Changing a minibinder against a Planctomycetia nucleotide-binding protein

The target is a nucleotide-binding protein from Planctomycetia, possibly a single domain of it.

Target sequence: MPSLRQRRRVPEIMDQPDLAPARHIGALRGLARVNLWSGSAGILWRPLAELARRLGRPIRVLDAASGGGDVPLRLWRRARAAGLDVHIDGCDLSPVAVTYAQSQAANSGADIHYFVQNVLHGPPLAGYDAVTCSLFLHHLGEEQAIAYLRWAAATAGHQVLVNDLIRSGVGLALAHLAGRILTTSDVVHVDGPRSVEGAFTREEARALAERAGLHGATTGWRWPFRYLLKWDRK

Starting binder: EEVEFSDRLLIFLFSQFFAIPEFDAILDEELPDTPEFRRLRRRFRRYERKFLRYVRRGDIRGARRAIRKMIRLIREMLRRLDELEQ

Backbone model:
Amino acid sequence: MPSLRQRRRVPEIMDQPDLAPARHIGALRGLARVNLWSGSAGILWRPLAELARRLGRPIRVLDAASGGGDVPLRLWRRARAAGLDVHIDGCDLSPVAVTYAQSQAANSGADIHYFVQNVLHGPPLAGYDAVTCSLFLHHLGEEQAIAYLRWAAATAGHQVLVNDLIRSGVGLALAHLAGRILTTSDVVHVDGPRSVEGAFTREEARALAERAGLHGATTGWRWPFRYLLKWDRK
Amino acid sequence: EEVEFSDRLLIFLFSQFFAIPEFDAILDEELPDTPEFRRLRRRFRRYERKFLRYVRRGDIRGARRAIRKMIRLIREMLRRLDELEQ
């Protein structure tokens, strides 16, 4: 087993520029299964619901790097079930992912808008109360992660949330086991353990948030070996 | 090819991640509410209870048997989800 004291960022199969569209869609479906069975939407929903109740008005949420749109769709369903007026958009750099996410929302009758967006560069967006992302930060180098967090904080009027993997030996073992149980996709099977090796620890993620200017951000442990980075604007 | 898990590691992972209220909530809240999925959830919980009893008693062979049943049920739920999405 390689040492987990340092991040080991290895290119993931899913990120290859020559990946066939069918394999890309298959990987998006596999990621959707990982998010479903690891409760990504539930991790994000609790602080979002609390924000919506605190503000006492409709809120707008942007899910950054939303991939195939599985997390926004589940947040949308939770908002409807709770009777809370939470409007959710998603964005991703990949036009393939955006097109796929749009079709999934349409098939579900969900009022979710997706668009192509680079969240590392360019001006912040207006009109969002919260910015979320899941399973994204571990792909980034430290400077890129700081750039993303700055962009997210500038875009979010009230709250930034990051749901991501903790670098740990138990998490690595879990990734190997979960990949065998939850999917047969070669892309997800190989990329799952790589993602844990490239992940931040909770302290590293908190330090990146401080460096990015998100003072007071917390990184709480969440099942299953995830952290929730939470920053609230004063 | 396949990662080998010692009995201790496998039991630990199941105790911490699959035979736990957080995973039960996934089964209740995120999967379709159909008679088929309700049956699979009930069977999963039956083996979850057996697994936890075997662990308390130190019965490693019993715990492994329950884990195999739990994995089979998770995979069946995955197969049914894939069928619904076609």
């Amino acid at each position: 087993m390689p040492s987990l004291r340092q991040r080991r960022r290895v290119p993931e199969i899913m990120d290859q520029p020559d990946l066939a569209p069918a394999r890309h869609i298959g990987a998006l479906r596999g990621l959707a299964r990982v998010n479903l069975w690891s409760g990504s939407a539930g991790i994000l929903w609790r602080p979002l619901a609390e924000l919506a109740r605190r503000l006492g008005r409709p809120i707008r949420v942007l899910d950054a790097a939303s991939g195939g749109g599985d997390v926004p769709l589940r947040l949308w369903r939770r908002a409807r079930a709770a009777g809370l007026d939470v409007h959710i958009d998603g964005c991703d750099l990949s036009p393939v992912a955006v097109t796929y996410a749009q079709s999934q929302a349409a098939n579900s009758g969900a009022d979710i808008h997706y668009f192509v967006q680079n969240v590392l560069h360019g001006p912040p967006l207006a009109g969002y109360d919260a910015v979320t992302c899941s399973l994204f930060l571990h792909h980034l180098g430290e400077e890129q992660a700081i750039a993303y967090l700055r962009w997210a904080a500038a875009t979010a009027g009230h709250q930034v949330l990051v749901n991501d993997l903790i670098r740990s030996g138990v998490g690595l073992a879990l990734a190997h086991l979960a990949g065998r149980i939850l999917t047969t996709s070669d892309v997800v099977h190989v990329d799952g353990p790589r993602s844990v090796e490239g992940a931040f620890t909770r302290e590293e993620a908190r330090a990146l948030a401080e460096r990015a200017g998100l003072h007071g951000a917390t990184t709480g442990w969440r099942w299953p070996f995830r952290y929730l980075l939470k920053w609230d604007r004063k | 090819e396949e990662v080998e898990f010692s009995d201790r590691l496998l039991i630990f992972l199941f105790s911490q991640f699959f035979a736990i209220p957080e995973f039960d909530a996934i089964l209740d809240e995120e999967l379709p509410d159909t008679p088929e999925f309700r049956r699979l959830r009930r069977r999963f919980r039956r083996y979850e209870r057996k697994f936890l009893r075997y662990v308390r008693r130190g019965d490693i062979r019993g715990a492994r048997r329950a884990i195999r049943k739990m994995i089979r049920l998770i995979r069946e739920m995955l197969r049914r989800l894939d069928e619904l999405e076609q």

All structures and effects described here were computed, and none was measured in an experiment.

Candidate 1. F5->H + F14->Y gave much lower predicted affinity than the starting design. In a binder loop, F5 had rested against target H176 and L177, whereas histidine found no stable partner. In helix 1, position 14 moved from target L177 to I181. Both changes added polarity beside a largely hydrophobic target helix, which may have been the problem, though their shares cannot be separated.

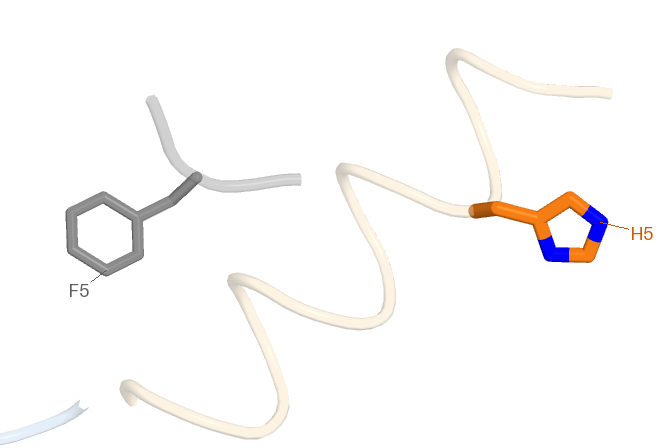
F5->H with the old binder overlaid on the new pose, old side chain gray and new orange; no target residue, blue in close-ups, is near enough to appear. The close-ups each come from a single predicted structure, whose polar contacts are dashed; a bond that most other predictions lack is treated as absent in the text.

Candidate 2. With E22->D + F23->Q, predicted affinity was essentially unchanged. In helix 2, the shorter aspartate lost the contact E22 had with target W223. Q23 still lay against target W37 and W223, as the phenylalanine had, and added hydrogen bonds to W37, including its backbone. Those bonds may have offset the lost ring. The start remained the current lead.

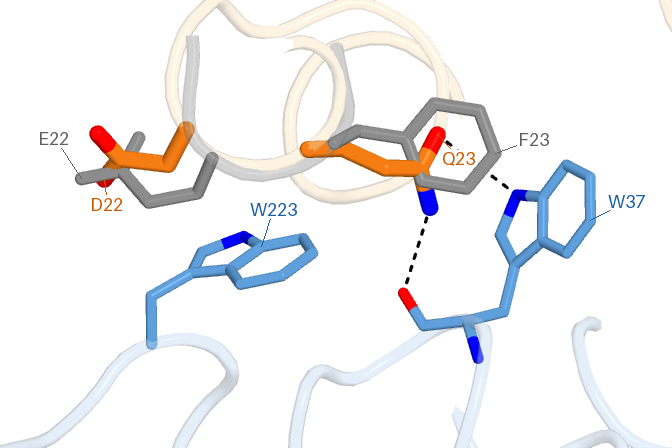
F23->Q and E22->D with target W37 and W223.

Candidate 3. L81->Y + D82->Q underperformed in silico. Both helix 4 residues had engaged target R33, the leucine by packing and the aspartate through a salt bridge. The tyrosine instead reached target L36 and hydrogen-bonded to target R74, while neutral Q82 only leaned on R33. The new contacts perhaps failed to repay the lost charge pair.

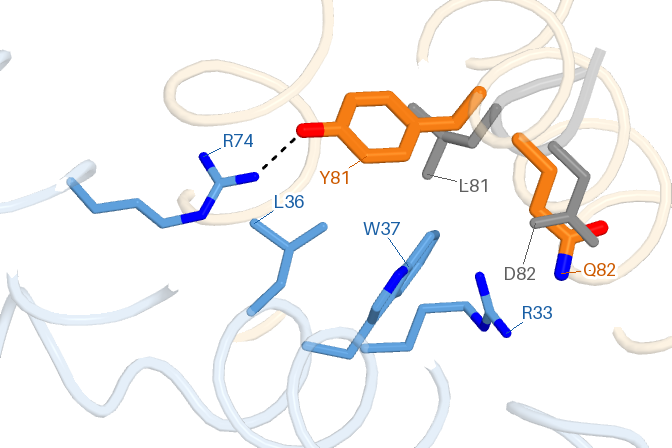
L81->Y and D82->Q with target R33, L36, W37 and R74.

Candidate 4. Predicted affinity was far lower for L13->I + E29->T. In helix 1, isoleucine touched the same target residues as leucine: A173, L174 and L177. In helix 2, threonine gave up the salt bridge from E29 to target R78 and hardly reached that arginine. Both new residues are beta-branched and less comfortable in helices, which could have compounded the loss.

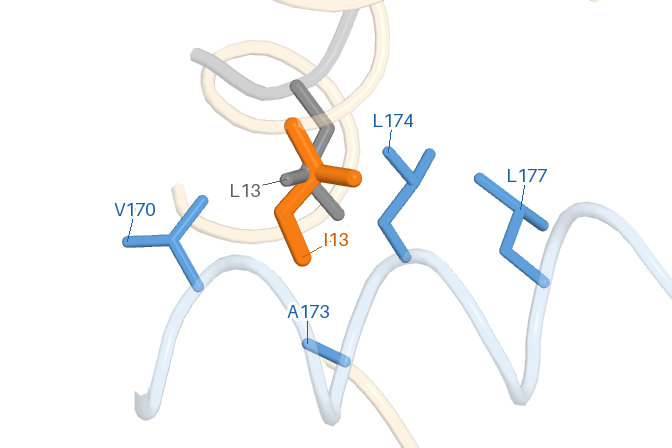
L13->I with target V170, A173, L174 and L177.

Candidate 5. F18->Y + I20->M underperformed by a wide margin in silico. F18 in helix 1 had contacted target L174, and I20 in the following loop had contacted target W223. The altered binder could not be placed reliably on the target, so there were no trustworthy new contacts to explain the drop.

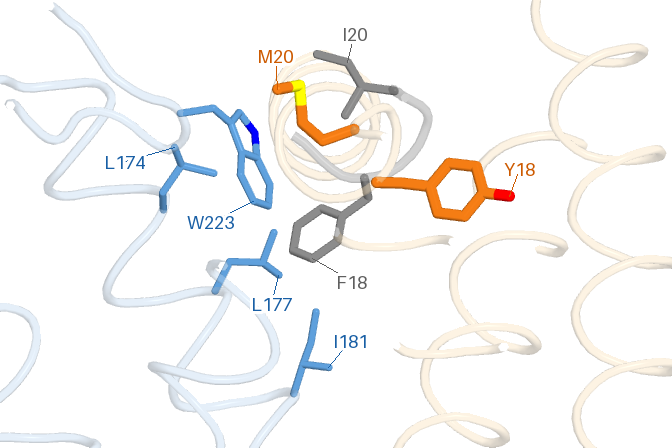
I20->M and F18->Y with target L174, L177, I181 and W223.

Candidate 6. E30->L + I74->L lowered predicted affinity. Binder loop residue E30 had formed salt bridges with target R74 and R78, plus a backbone hydrogen bond to R74. Leucine kept only its contact with target L36. In helix 4, binder L74 retained target I181 but lost W37. Removing an acid from between two arginines seems the likelier cost.

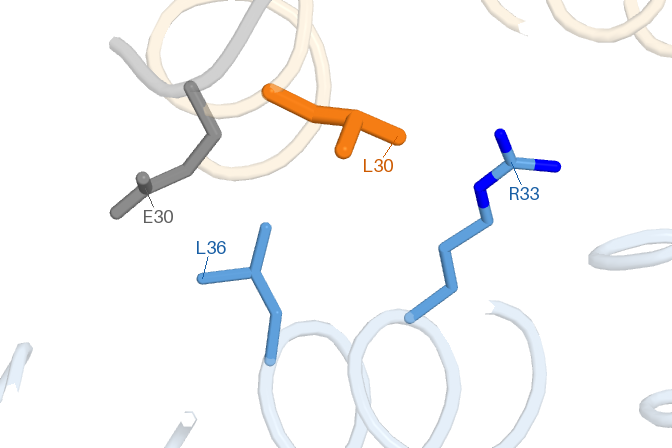
E30->L with target R33 and L36, the old binder overlaid on the new pose.

Candidate 7. For E30->Q + D82->T, predicted affinity was lower. Q30 stayed against target L36 and hydrogen-bonded to target R74, but both salt bridges disappeared. T82 likewise traded a salt bridge to target R33 for a hydrogen bond. Together with candidates 3 and 6, this suggested that these arginines prefer charged partners to merely polar ones.

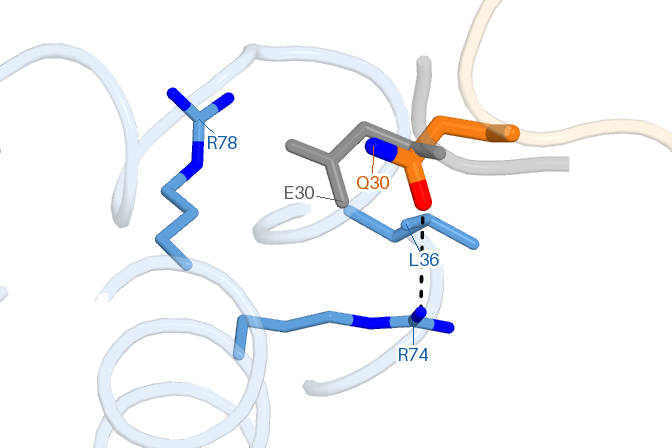
E30->Q with target L36, R74 and R78.

Candidate 8. I20->Q + I26->V outperformed the start in silico and became the current lead. Q20 kept the loop's contact with target W223, and the smaller V26 in helix 2 touched target W37 as well as W223. Binder F17 gained target W37 and S38 while leaving V170, and binder Q16 gained a backbone hydrogen bond to W223. The binder may have settled more snugly around the tryptophans, although F17 and Q16 made the same gains in candidate 2 without benefit.

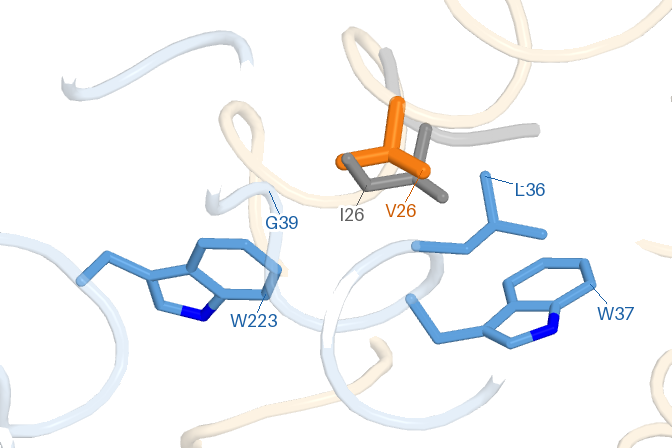
I26->V with target L36, W37, G39 and W223.

Candidate 9. I74->V + E85->D performed about the same as the current lead in silico. In that lead, binder I74 touched target I181 and E85 had no lasting partner. Valine added target W37, and D85 formed a salt bridge with target R33, but binder V26 lost W37. These helix 4 gains and the helix 2 loss may have cancelled, and neither change was kept.

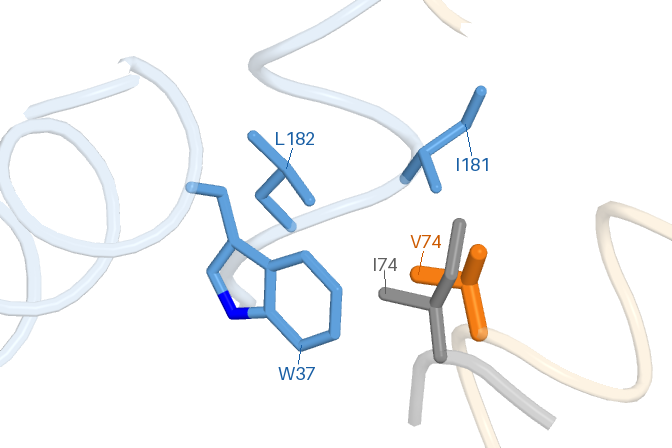
I74->V with target W37, I181 and L182.

Candidate 10. Predicted affinity was much higher with V3->P + L78->N, and both were carried forward. P3 preserved the loop's contact with target H176 but lost a backbone hydrogen bond to target R180. In helix 4, L78 had packed against target R33, W37 and L182. Asparagine stayed against the first two and hydrogen-bonded to W37 and the L182 backbone. Its amide plausibly satisfied polar groups that leucine could only cover, though proline may also have helped by stiffening the loop.

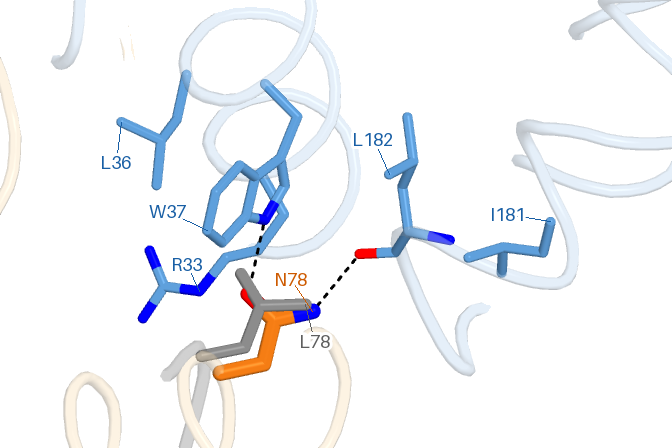
L78->N with target R33, L36, W37, I181 and L182.

Candidate 11. E2->P + E22->P left predicted affinity about level. P2 lost the glutamate's salt bridge to target R180 and only grazed it. P22 maintained contact with target W223, near the beginning of helix 2, where proline is often tolerated. The terminal salt bridge therefore looked dispensable, but the current lead stayed in place.

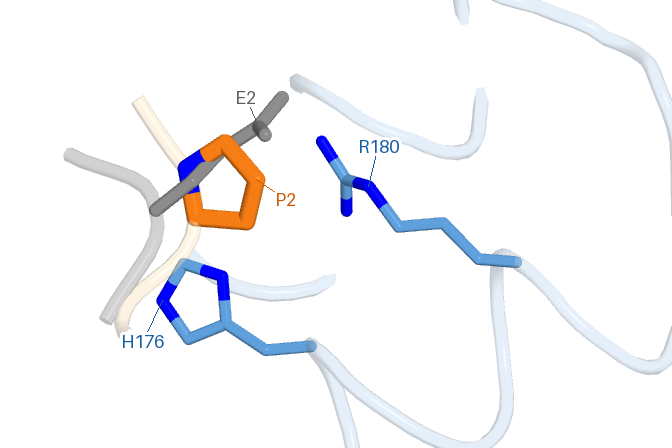
E2->P with target H176 and R180.

Candidate 12. F23->W + E29->W underperformed the current lead in silico. W23 contacted target W37 and W223 just as phenylalanine had. W29 lay against target R78 and A81, at the price of the salt bridge to R78. Binder F17 and F18 also lost contacts, so added bulk in helix 2 may have disturbed the neighboring fit.

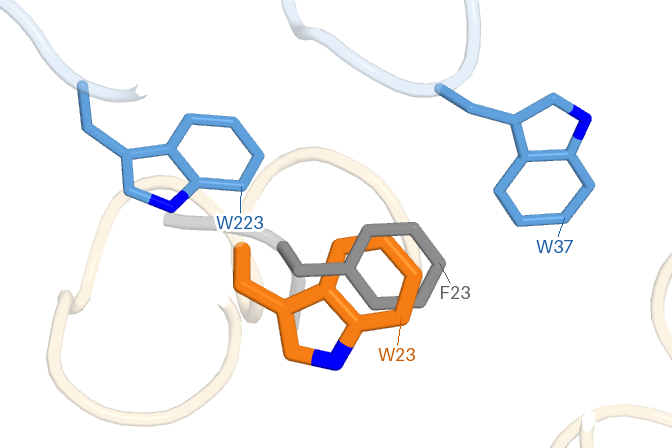
F23->W with target W37 and W223.

Candidate 13. F12->W + E48->Q raised predicted affinity, making this the current lead. In helix 1, W12 sat on target V170 as F12 had, and its larger ring might cover that valine better. Position 48 in helix 3 had no consistent target contact before or after. Binder F14 gained target I181 while several other contacts faded, so the contacts did not clearly explain the improvement.

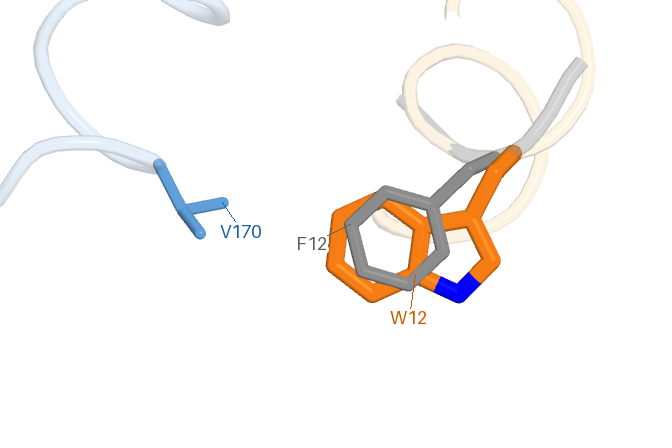
F12->W with target V170.

Candidate 14. In silico, E22->L + V26->Q underperformed badly. L22 still touched target W223. V26 had nestled among target L36, W37 and W223, but glutamine left all three for target G39, and binder F17 lost its backbone hydrogen bond to W223. Since position 22 had tolerated other changes, losing the compact hydrophobic residue at 26 was the more probable cause.

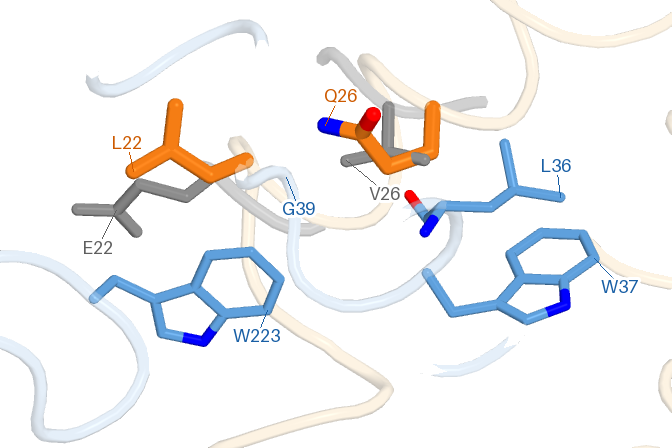
V26->Q and E22->L with target L36, W37, G39 and W223.

Candidate 15. Q16->A + L27->D resulted in lower predicted affinity. In helix 1, alanine preserved the backbone hydrogen bond to target W223. L27 had only brushed target W37, and aspartate made no persistent contact. So small a shift explained little, though a charge in place of leucine might have unsettled helix 2.

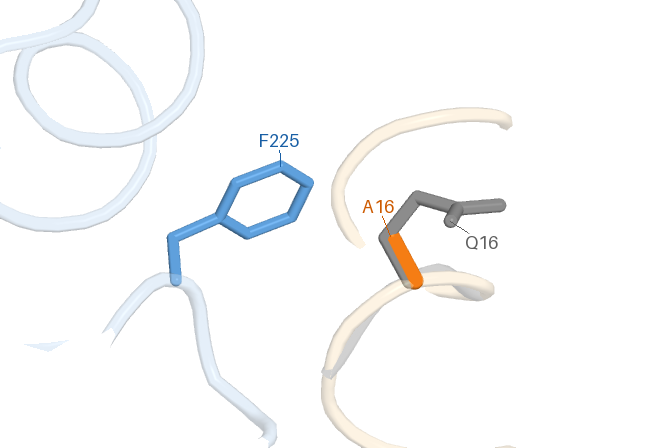
Q16->A with target F225.

Candidate 16. L10->I + Q16->R roughly matched the current lead in silico and was not kept. In helix 1, I10 drew back from target L177, which L10 had packed against, while binder L13 picked up that contact, perhaps compensating. R16 made the same backbone hydrogen bond to target W223 as glutamine.

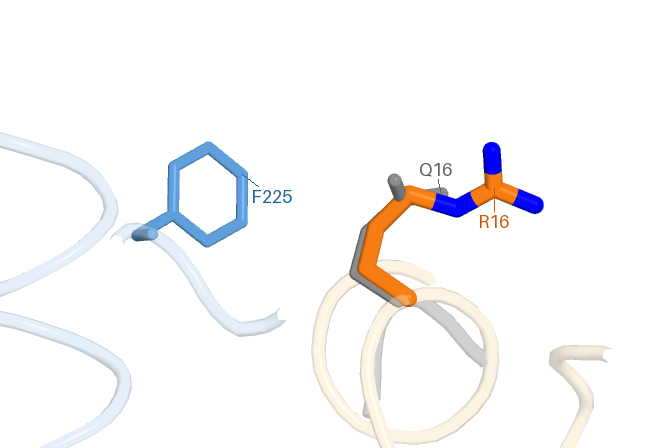
Q16->R with target F225.

Candidate 17. F14->M + Q16->N made no real difference to predicted affinity, so neither was adopted. Methionine, also hydrophobic, took over the phenylalanine's contact with target I181. N16 retained the bond to target W223, as expected for a backbone interaction that had survived every side chain tried there.

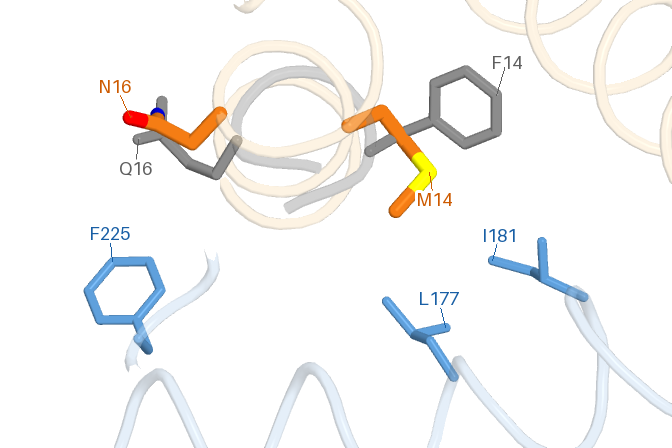
F14->M and Q16->N with target L177, I181 and F225.

The best design overall was candidate 13, carrying V3->P + F12->W + I20->Q + I26->V + E48->Q + L78->N. Its interface was modelled with confidence, and its predicted affinity was much higher than the start's.

Final binder: EEPEFSDRLLIWLFSQFFAQPEFDAVLDEELPDTPEFRRLRRRFRRYQRKFLRYVRRGDIRGARRAIRKMIRLIREMNRRLDELEQ

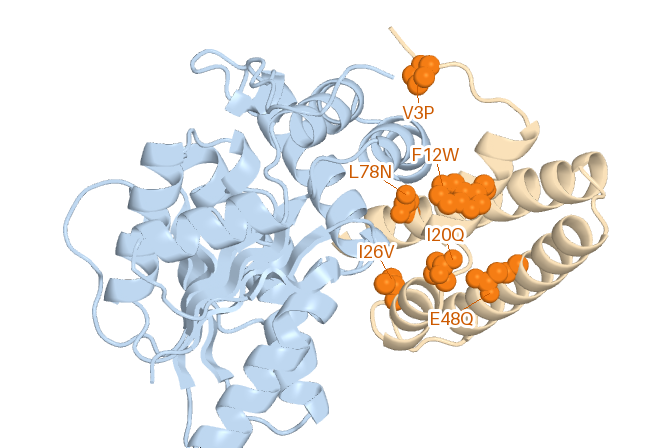
The final complex, with the target pale blue, the binder pale orange and side chains that differ from the start as orange spheres.

Because changes came in pairs, preferences at single positions are inferences. The predictions favor hydrophobic binder residues at 10, 12, 13, 14, 17 and 18, along the target helix from V170 to L182, with tryptophan at 12. Target W37 and W223 anchor the interface, met by binder F17, F23 and a small hydrophobic V26, with Q20 and the backbone of 16 also engaging W223. At binder 78, the predictions favor asparagine, which can hydrogen-bond to target W37 and the L182 backbone. They also favor acids at binder 29 and 30, facing target R74 and R78, and at binder 82, facing target R33.

Binder positions 2, 16 and 22 appear more forgiving. The predictions argue against neutralizing the acids at 29, 30 and 82, adding polarity at 5 and 14 together or at 26 and 27, and crowding helix 2 with tryptophans.